Biochemist: The target is a DUF3221 domain-containing protein from Fictibacillus, possibly just one domain of it, and the binder is a nanobody.

Target: MRYALILITINMLLFGCSSTTFFEGELLENKKVHLIVDCSDEVNRGENNVKDLGYLCKVVVTVKTVFLNENSEKINSEQLQNGANLKIVLYGPSKISKNVESREVEAKEIHMLTD

Starting nanobody: QVQLQESGGGLVQAGGSLRLSCAASGTISIVDVMGWYRQAPGKEREFVATITDSGVTLYADSVKGRFTISRDNAKNTVYLQMNSLKPEDTAVYYCAVLGYSRSFIEYWGQGTQVTVSS

Predicted starting complex, target first:
Amino acid sequence: MRYALILITINMLLFGCSSTTFFEGELLENKKVHLIVDCSDEVNRGENNVKDLGYLCKVVVTVKTVFLNENSEKINSEQLQNGANLKIVLYGPSKISKNVESREVEAKEIHMLTD
Amino acid sequence: QVQLQESGGGLVQAGGSLRLSCAASGTISIVDVMGWYRQAPGKEREFVATITDSGVTLYADSVKGRFTISRDNAKNTVYLQMNSLKPEDTAVYYCAVLGYSRSFIEYWGQGTQVTVSS
């Protein structure tokens, strides 16, 4: 009873209600210094009836950003193809929402995912 | 700042066509994405279509095959050709721009009414 209550409290503190340290999305366009990614699923995470597409994220790419394939092997950013499903790993917890300022994020890692 | 002016809305019979236009004016450093959203009475605003400055498009399933988005980058103008209109397409249509001034910014127009009668 007391142990279970502590676990629930710790989990709520660690995650924040809508924050994330990563999200998945489809690459629409690689503009080299940033990516345009469809982040609608993350914007709508926790919503019960979510078919509200068209929320786009600006994913900032720097010289420190690591690009990985599905086997976690390093690749060049030029190997990212439009339509590829990506996992975007962030530097820390972020709330990605309908608020446009929340949809500009810096990528720590970008992983190509399998279809 | 940036101002968006929609035009081309109106009343049309089901099966008809309309072409919406939206010109972005003012100062903006980069216009990455232009798009259209709509809001019917009593409903939340919903996505219709977007187009990037290189011409990559995304459509809501409900409009695929009937609506076509295009843009003229020299004029910072986006268009929505709406064919085979249905009463369900009745809404205020809003132009939106995703761009950069000092940060990643979203701009919205005031909207244009589209009414499709049966």
């Amino acid at each position: 009873m007391r142990y279970a209550l502590i676990l629930i409290t710790i989990n709520m503190l660690l995650f924040g209600c809508s924050s994330t340290t990563f999200f998945e999305g489809e690459l629409l366009e690689n503009k080299k210094v940033h990516l345009i990614v469809d982040c609608s699923d993350e914007v709508n995470r926790g919503e019960n009836n979510v078919k509200d597409l068209g929320y786009l994220c600006k994913v900032v790419v720097t010289v420190k950003t690591v690009f990985l394939n599905e086997n976690s092997e390093k690749i060049n950013s030029e190997q990212l193809q439009n339509g590829a499903n990506l996992k975007i790993v962030l530097y820390g917890p972020s709330k990605i929402s309908k608020n446009v300022e929340s949809r500009e994020v810096e990528a720590k890692e970008i992983h190509m995912l399998t279809d | 700042q940036v101002q968006l002016q929609e035009s081309g809305g109106g009343l049309v019979q089901a099966g008809g066509s309309l072409r919406l236009s939206c010109a972005a004016s003012g100062t903006i450093s980069i216009v990455d994405v232009m798009g259209w959203y709509r809001q019917a009475p009593g409903k939340e605003r919903e996505f219709v279509a977007t187009i990037t400055d290189s011409g990559v498009t995304l459509y809501a399933d409900s409009v695929k095959g009937r609506f076509t988005i295009s843009r003229d980058n020299a004029k910072n103008t986006v268009y929505l050709q709406m064919n085979s209109l249905k009463p369900e397409d009745t809404a205020v249509y809003y132009c939106a721009v995703l761009g950069y001034s000092r940060s990643f910014i979203e701009y919205w127009g005031q909207g244009t009414q589209v009414t499709v009668s049966s």

Where is the site?

Structural biologist: Mostly on the target's strands, with adjoining loops and a helix. Numbering sequentially, without an antibody scheme, binder V33 and L98 rest on target L56, CDR2 meets target E29 and K31, and CDR3's F104 lies against target K58, V100, R103 and E104. All structures and binding effects here are computed rather than measured, and may be mistaken.

Biochemist: How do T to Y at position 52 and L to Y at position 58 change binding?

Structural biologist: They sharply erode predicted binding. In CDR2, T52 hydrogen-bonds to target E29, and L58 grazes target D38. The variant has no reliable pose. A bulky ring may not fit where threonine does, but either mutation could be responsible.

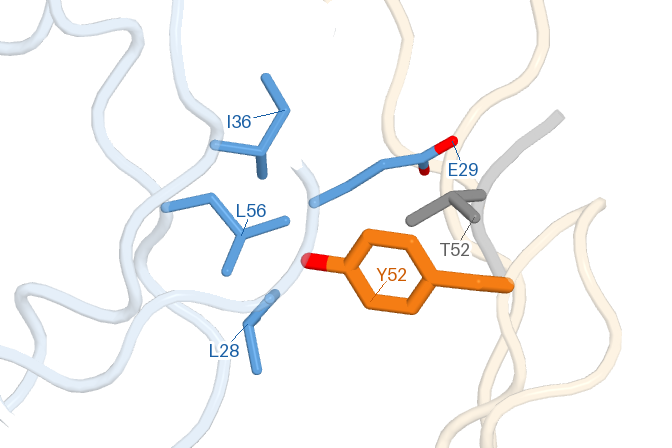
T to Y at position 52, with the old side chain gray, the new one orange, and target L28, E29, I36 and L56 blue. Dashes in these pictures mark polar contacts in a single prediction; some don't hold up in repeat predictions, and the text doesn't count them.

Biochemist: Do L to F at position 58 and S to M at position 103 make a poorer binder?

Structural biologist: Yes, a poorer one in the prediction. The original residues only brush target D38 and E104, respectively. Greasy replacements may suit those acids badly, though the variant cannot be placed with confidence.

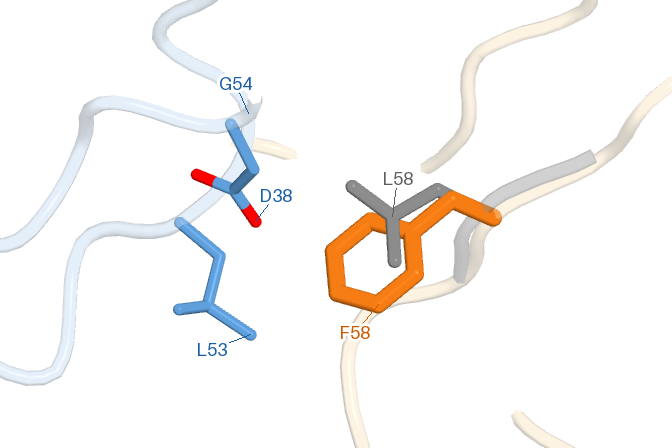
L to F at position 58, overlaid on the parent's pose, with target D38, L53 and G54.

Biochemist: Do T to Q at position 50 and L to F at position 98 tighten or loosen the complex?

Structural biologist: They greatly loosen the modelled complex. Target L56 has light contact with CDR2's T50 and sits against CDR3's L98. Two larger side chains might crowd it, but no dependable pose confirms that.

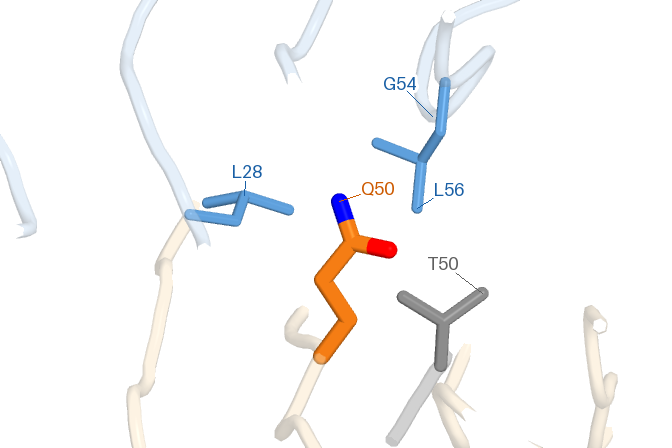
T to Q at position 50, with target L28, G54 and L56.

Biochemist: Does F to H at position 104 strengthen binding?

Structural biologist: No, predicted binding gets much weaker. Binder F104 nestles among target K58, V100, R103 and E104, with a backbone hydrogen bond to the last. Histidine leaves the pose uncertain. This lone mutation suggests that the patch prefers a nonpolar ring to a smaller, polar one.

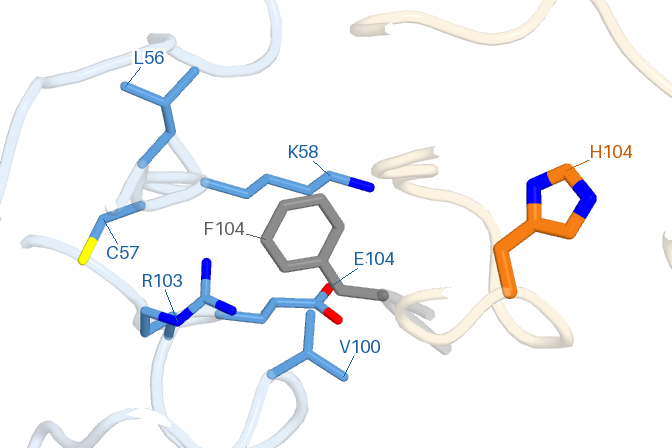
F to H at position 104, overlaid on the parent's pose, with target K58, V100, R103 and E104.

Biochemist: Gain, loss or no change from S to A at position 54 and F to Y at position 104?

Structural biologist: A predicted loss. Alanine removes the CDR2 hydroxyl that bonds to target E29, while tyrosine adds one to the ring beside target V100. Either could hurt, and the new contacts are unresolved.

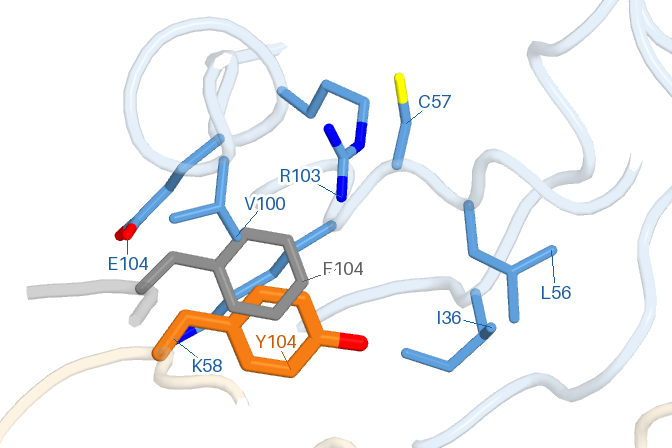
F to Y at position 104, with target K58, V100, R103 and E104.

Biochemist: What do L to K at position 58 and R to G at position 102 do to binding?

Structural biologist: They boost predicted binding, and this variant becomes the parent. Where leucine hardly reaches target D38, lysine forms salt bridges with both target E26 and D38. Binder position 102 has no stable contact before or after, so charge pairing is the likelier cause, though it is not isolated.

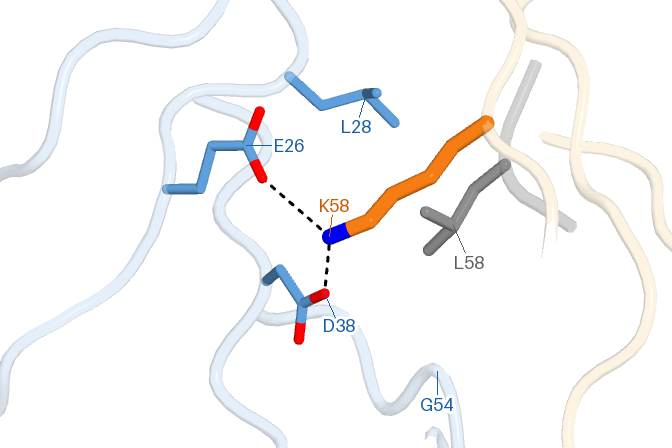
L to K at position 58, with target E26, L28 and D38.

Biochemist: Is a variant with D to Y at position 32, K to Q at position 58 and L to D at position 98 a poorer binder than the parent?

Structural biologist: Yes, it is predicted to be far poorer. It removes the charges that pair binder D32 with target K31 and binder K58 with target E26 and D38. It also swaps target L56's hydrophobic partner for an acid. All are plausible costs, and no reliable pose emerges.

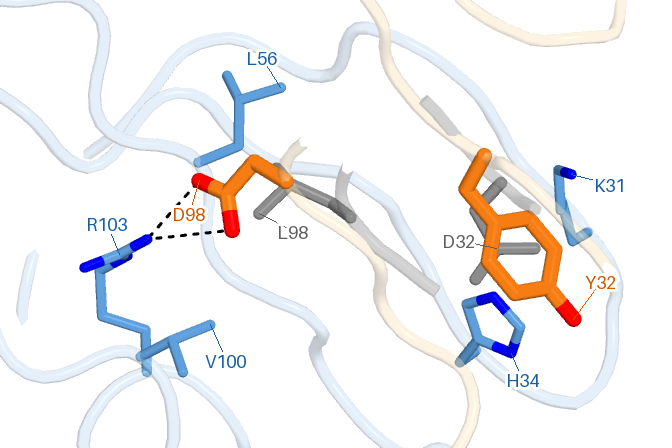
D to Y at position 32 and L to D at position 98, with target K31, H34 and L56.

Biochemist: Does I to T at position 28 tighten or loosen the complex?

Structural biologist: Neither; modelled binding is about the same, so the parent stays. This CDR1 position makes no lasting target contact with either side chain.

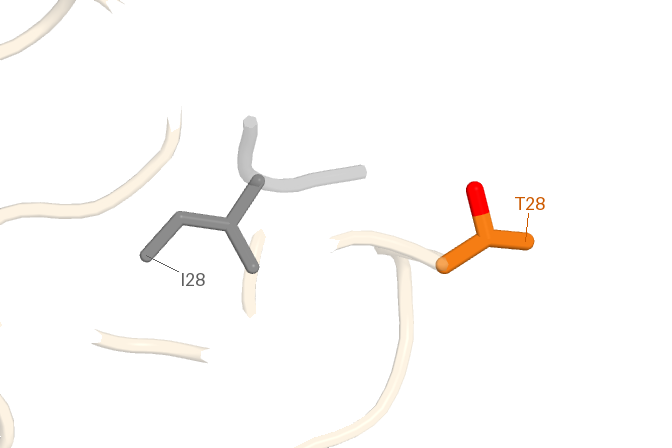
I to T at position 28, with the parent overlaid on the variant's pose and no target residue close enough to draw.

Biochemist: Do D to Y at position 53 and F to V at position 104 strengthen binding?

Structural biologist: No, it is expected to be much weaker. Binder D53 sits near the like-charged target E29 but forms a salt bridge with target K31, which tyrosine cannot do. Valine offers less surface to the patch around target V100. Both may matter, but the pose is uncertain.

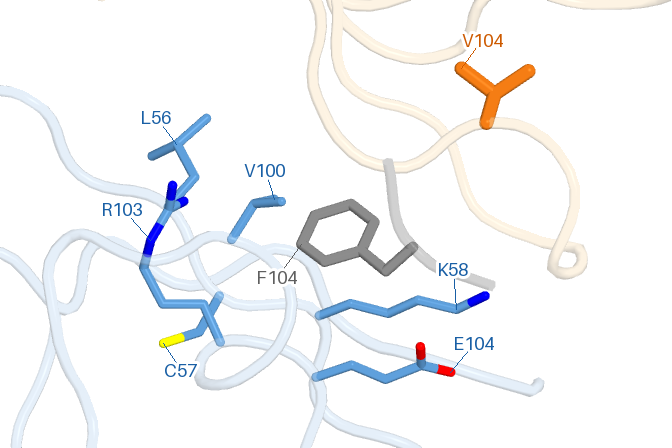
F to V at position 104, overlaid on the parent's pose, with target K58, V100, R103 and E104.

Biochemist: Gain, loss or no change from Y to A at position 100 and I to S at position 105?

Structural biologist: A predicted gain, and both CDR3 mutations carry forward. Alanine gives up tyrosine's faint contact with target K58, while serine skims target V100 just as isoleucine does. These contacts don't explain the improvement.

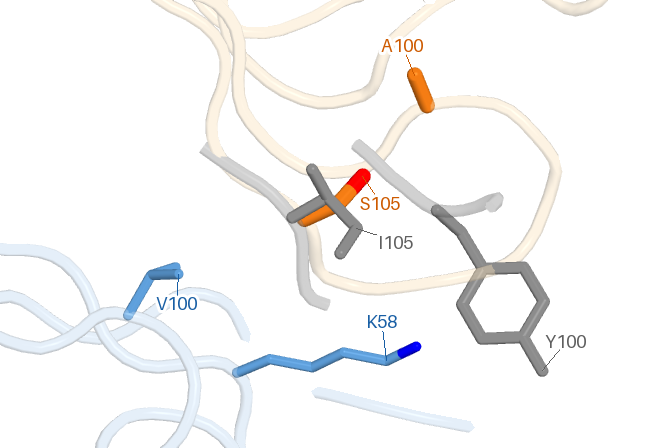
Y to A at position 100 and I to S at position 105, with target K58 and V100.

Biochemist: How do S to R at position 54, K to M at position 58 and L to R at position 98 affect binding?

Structural biologist: They severely erode it in the model. Methionine cannot keep lysine's salt bridges to target E26 and D38. Long, charged arginines replace a small hydrogen-bond partner of target E29 and a nonpolar neighbor of target L56. Without a trustworthy pose, these remain possible causes.

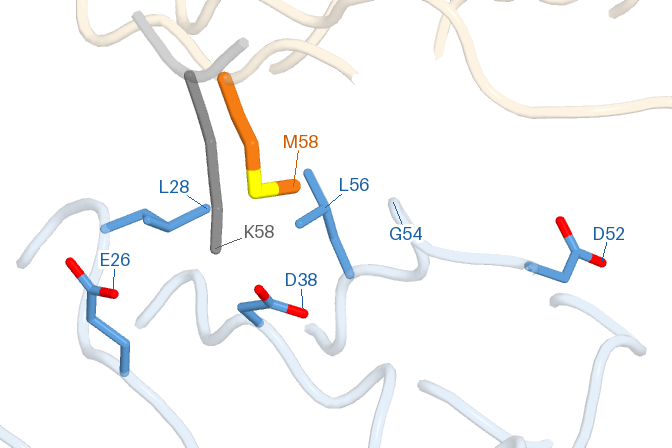
K to M at position 58, with target E26, L28 and D38.

Biochemist: Do S to H at position 54 and F to M at position 104 give a poorer binder?

Structural biologist: Yes, far poorer by prediction. Histidine keeps the hydrogen bond to target E29. Methionine still meets target K58, V100 and E104 but loses target C57 and R103, suggesting that a flexible chain substitutes badly for the ring. Elsewhere, binder G102 gains a backbone bond to target K58, and binder E44 loses a salt bridge to target K98.

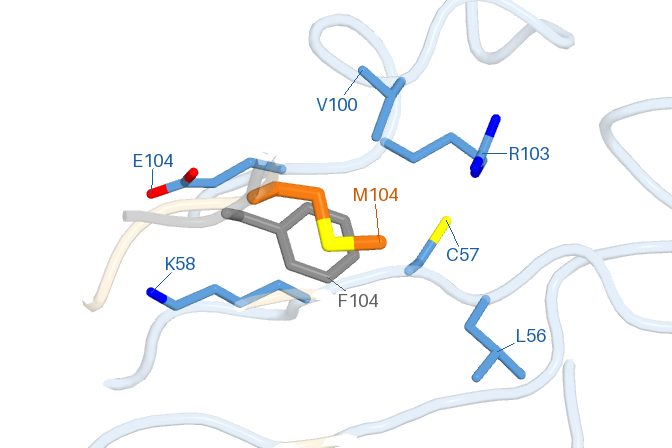
F to M at position 104, with target C57, K58, V100, R103 and E104.

Biochemist: Is the complex tighter or looser with T to F at position 52 and D to K at position 53?

Structural biologist: Much looser, as modelled. Phenylalanine trades threonine's bond to target E29 for contact with target L28, and lysine turns the salt bridge with target K31 into a likely repulsion. The binder shifts, its S54 and E44 lose their polar links, and its D32 approaches the like-charged target E29.

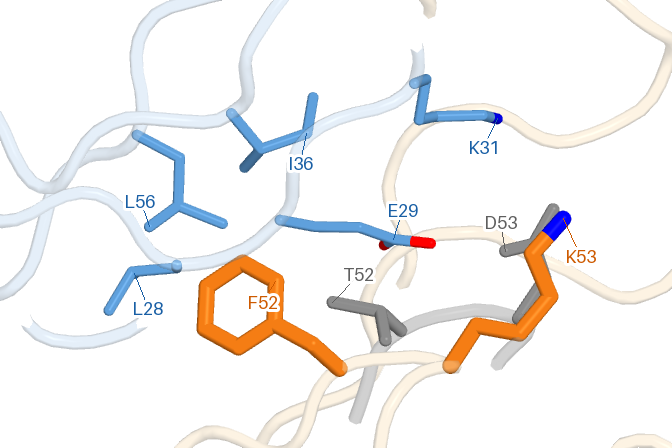
T to F at position 52 and D to K at position 53, with target L28, E29 and K31.

Biochemist: Does S to E at position 29 strengthen binding?

Structural biologist: Yes, predicted binding strengthens, making this the parent. Neither residue at this CDR1 position holds onto the target. Elsewhere, binder A100 settles against target H34, and binder A100 and G102 gain backbone hydrogen bonds to target K58, while binder D32 loses its salt bridge to target K31. The effect seems indirect, and its mechanism is unclear.

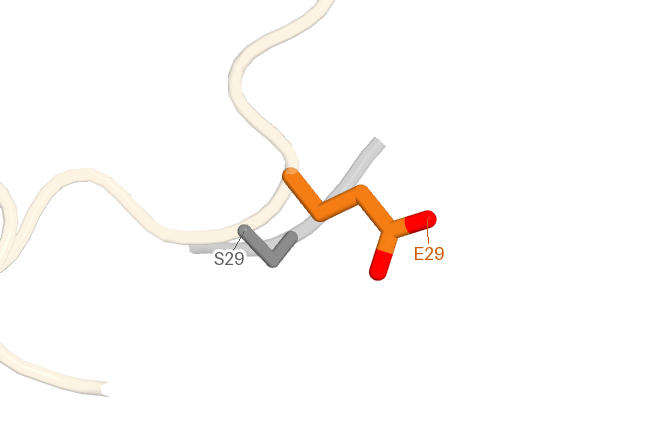
S to E at position 29, with no target residue near enough to draw.

Biochemist: Gain, loss or no change from D to P at position 53 and A to K at position 100?

Structural biologist: A large predicted loss. Proline removes the charge paired with target K31 and constrains the backbone. Lysine may crowd target H34 or repel target K58, both of which alanine contacts. The variant's placement is too uncertain to tell.

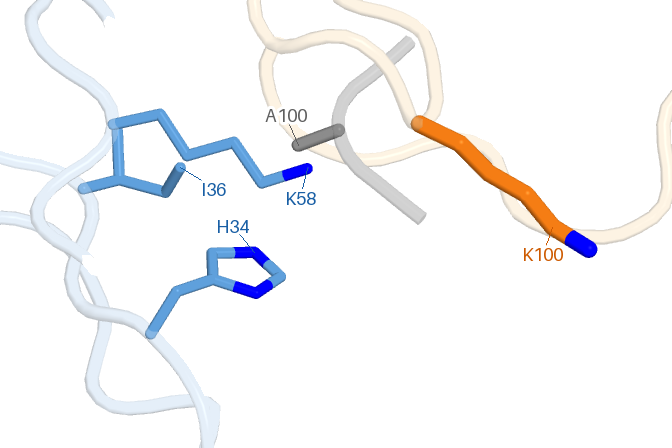
A to K at position 100, with target H34, I36 and K58.

Biochemist: What happens to binding with V to Q at position 33 and T to A at position 52?

Structural biologist: It erodes in the prediction. Glutamine keeps valine's contact with target L56 and adds target I36. However, alanine scarcely reaches target E29, and binder positions 52 and 54 both lose their hydrogen bonds to it, which may outweigh the added packing.

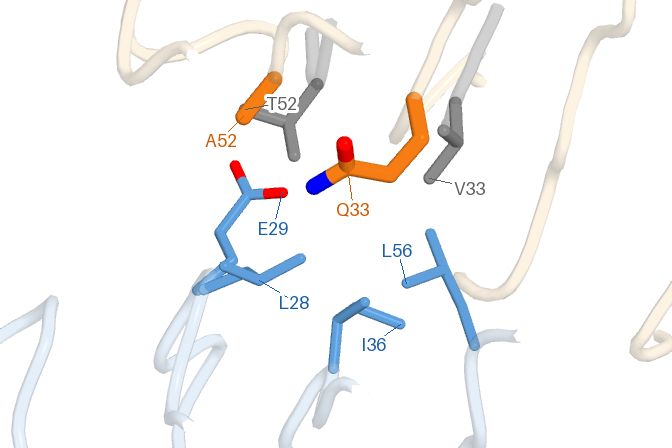
V to Q at position 33 and T to A at position 52, with target E29, I36 and L56.

Biochemist: Is the binder poorer with S to G at position 54, G to I at position 99 and S to R at position 103?

Structural biologist: No, it is predicted to be better, and becomes the parent. Glycine bonds to target E29 through its backbone, so serine's hydroxyl appears dispensable. Binder position 99 still lacks a steady contact, and position 103 still only grazes target E104. The contacts single out no cause.

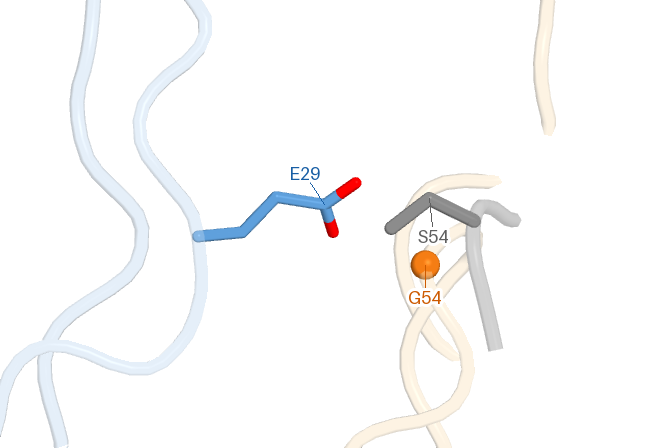
S to G at position 54, with target E29.

Biochemist: Do V to T at position 56, G to D at position 102 and F to V at position 104 tighten or loosen the complex?

Structural biologist: They loosen the modelled complex. Threonine keeps CDR2's contact with target L28 and adds hydrogen bonds to that residue's backbone and to target N82. Aspartate preserves the backbone bond to target K58. But valine loses the ring's contacts with target L56, C57 and R103, and binder L98 leaves target L56. The lost packing probably dominates.

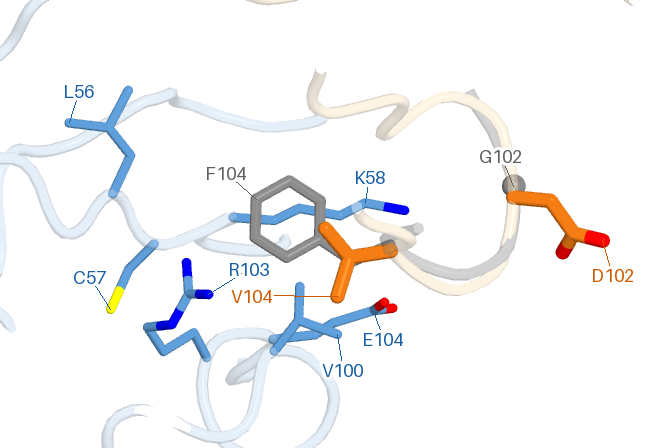
F to V at position 104 and G to D at position 102, with target L56, C57, K58 and R103.

Biochemist: Which design is best overall?

Structural biologist: The current parent, predicted to bind far better than the start. Its new residues are E29, G54, K58, I99, A100, G102, R103 and S105.

Final nanobody: QVQLQESGGGLVQAGGSLRLSCAASGTIEIVDVMGWYRQAPGKEREFVATITDGGVTKYADSVKGRFTISRDNAKNTVYLQMNSLKPEDTAVYYCAVLIASGRFSEYWGQGTQVTVSS

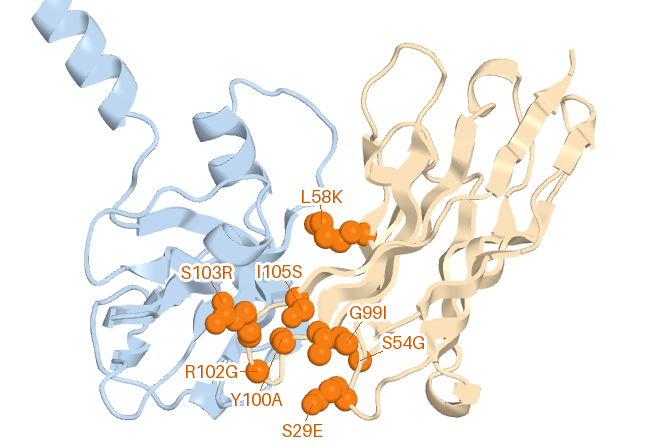
The whole final complex, with the target pale blue, the binder pale orange and side chains that differ from the start as orange spheres.

Biochemist: What does this target want from a binder?

Structural biologist: The predictions favor a hydrophobic center, with binder V33 and L98 on target L56 and phenylalanine at position 104 spanning the strand and helix. Every variant replacing that ring fares worse, though only histidine is tried alone. Framework Y37 and F47 hold the loop around target G54.

Around that center, they favor lysine at binder position 58 for target E26 and D38, aspartate at 53 for target K31, and compact residues at 52 and 54, threonine and glycine, against target E29. Binder A100 and G102 supply backbone hydrogen bonds to target K58, and glutamate at binder position 29 seems to help indirectly.

They argue against aromatic bulk at binder position 52, charge at 98, and giving up the salt bridges at 53 and 58, although those warnings rest on combined mutations.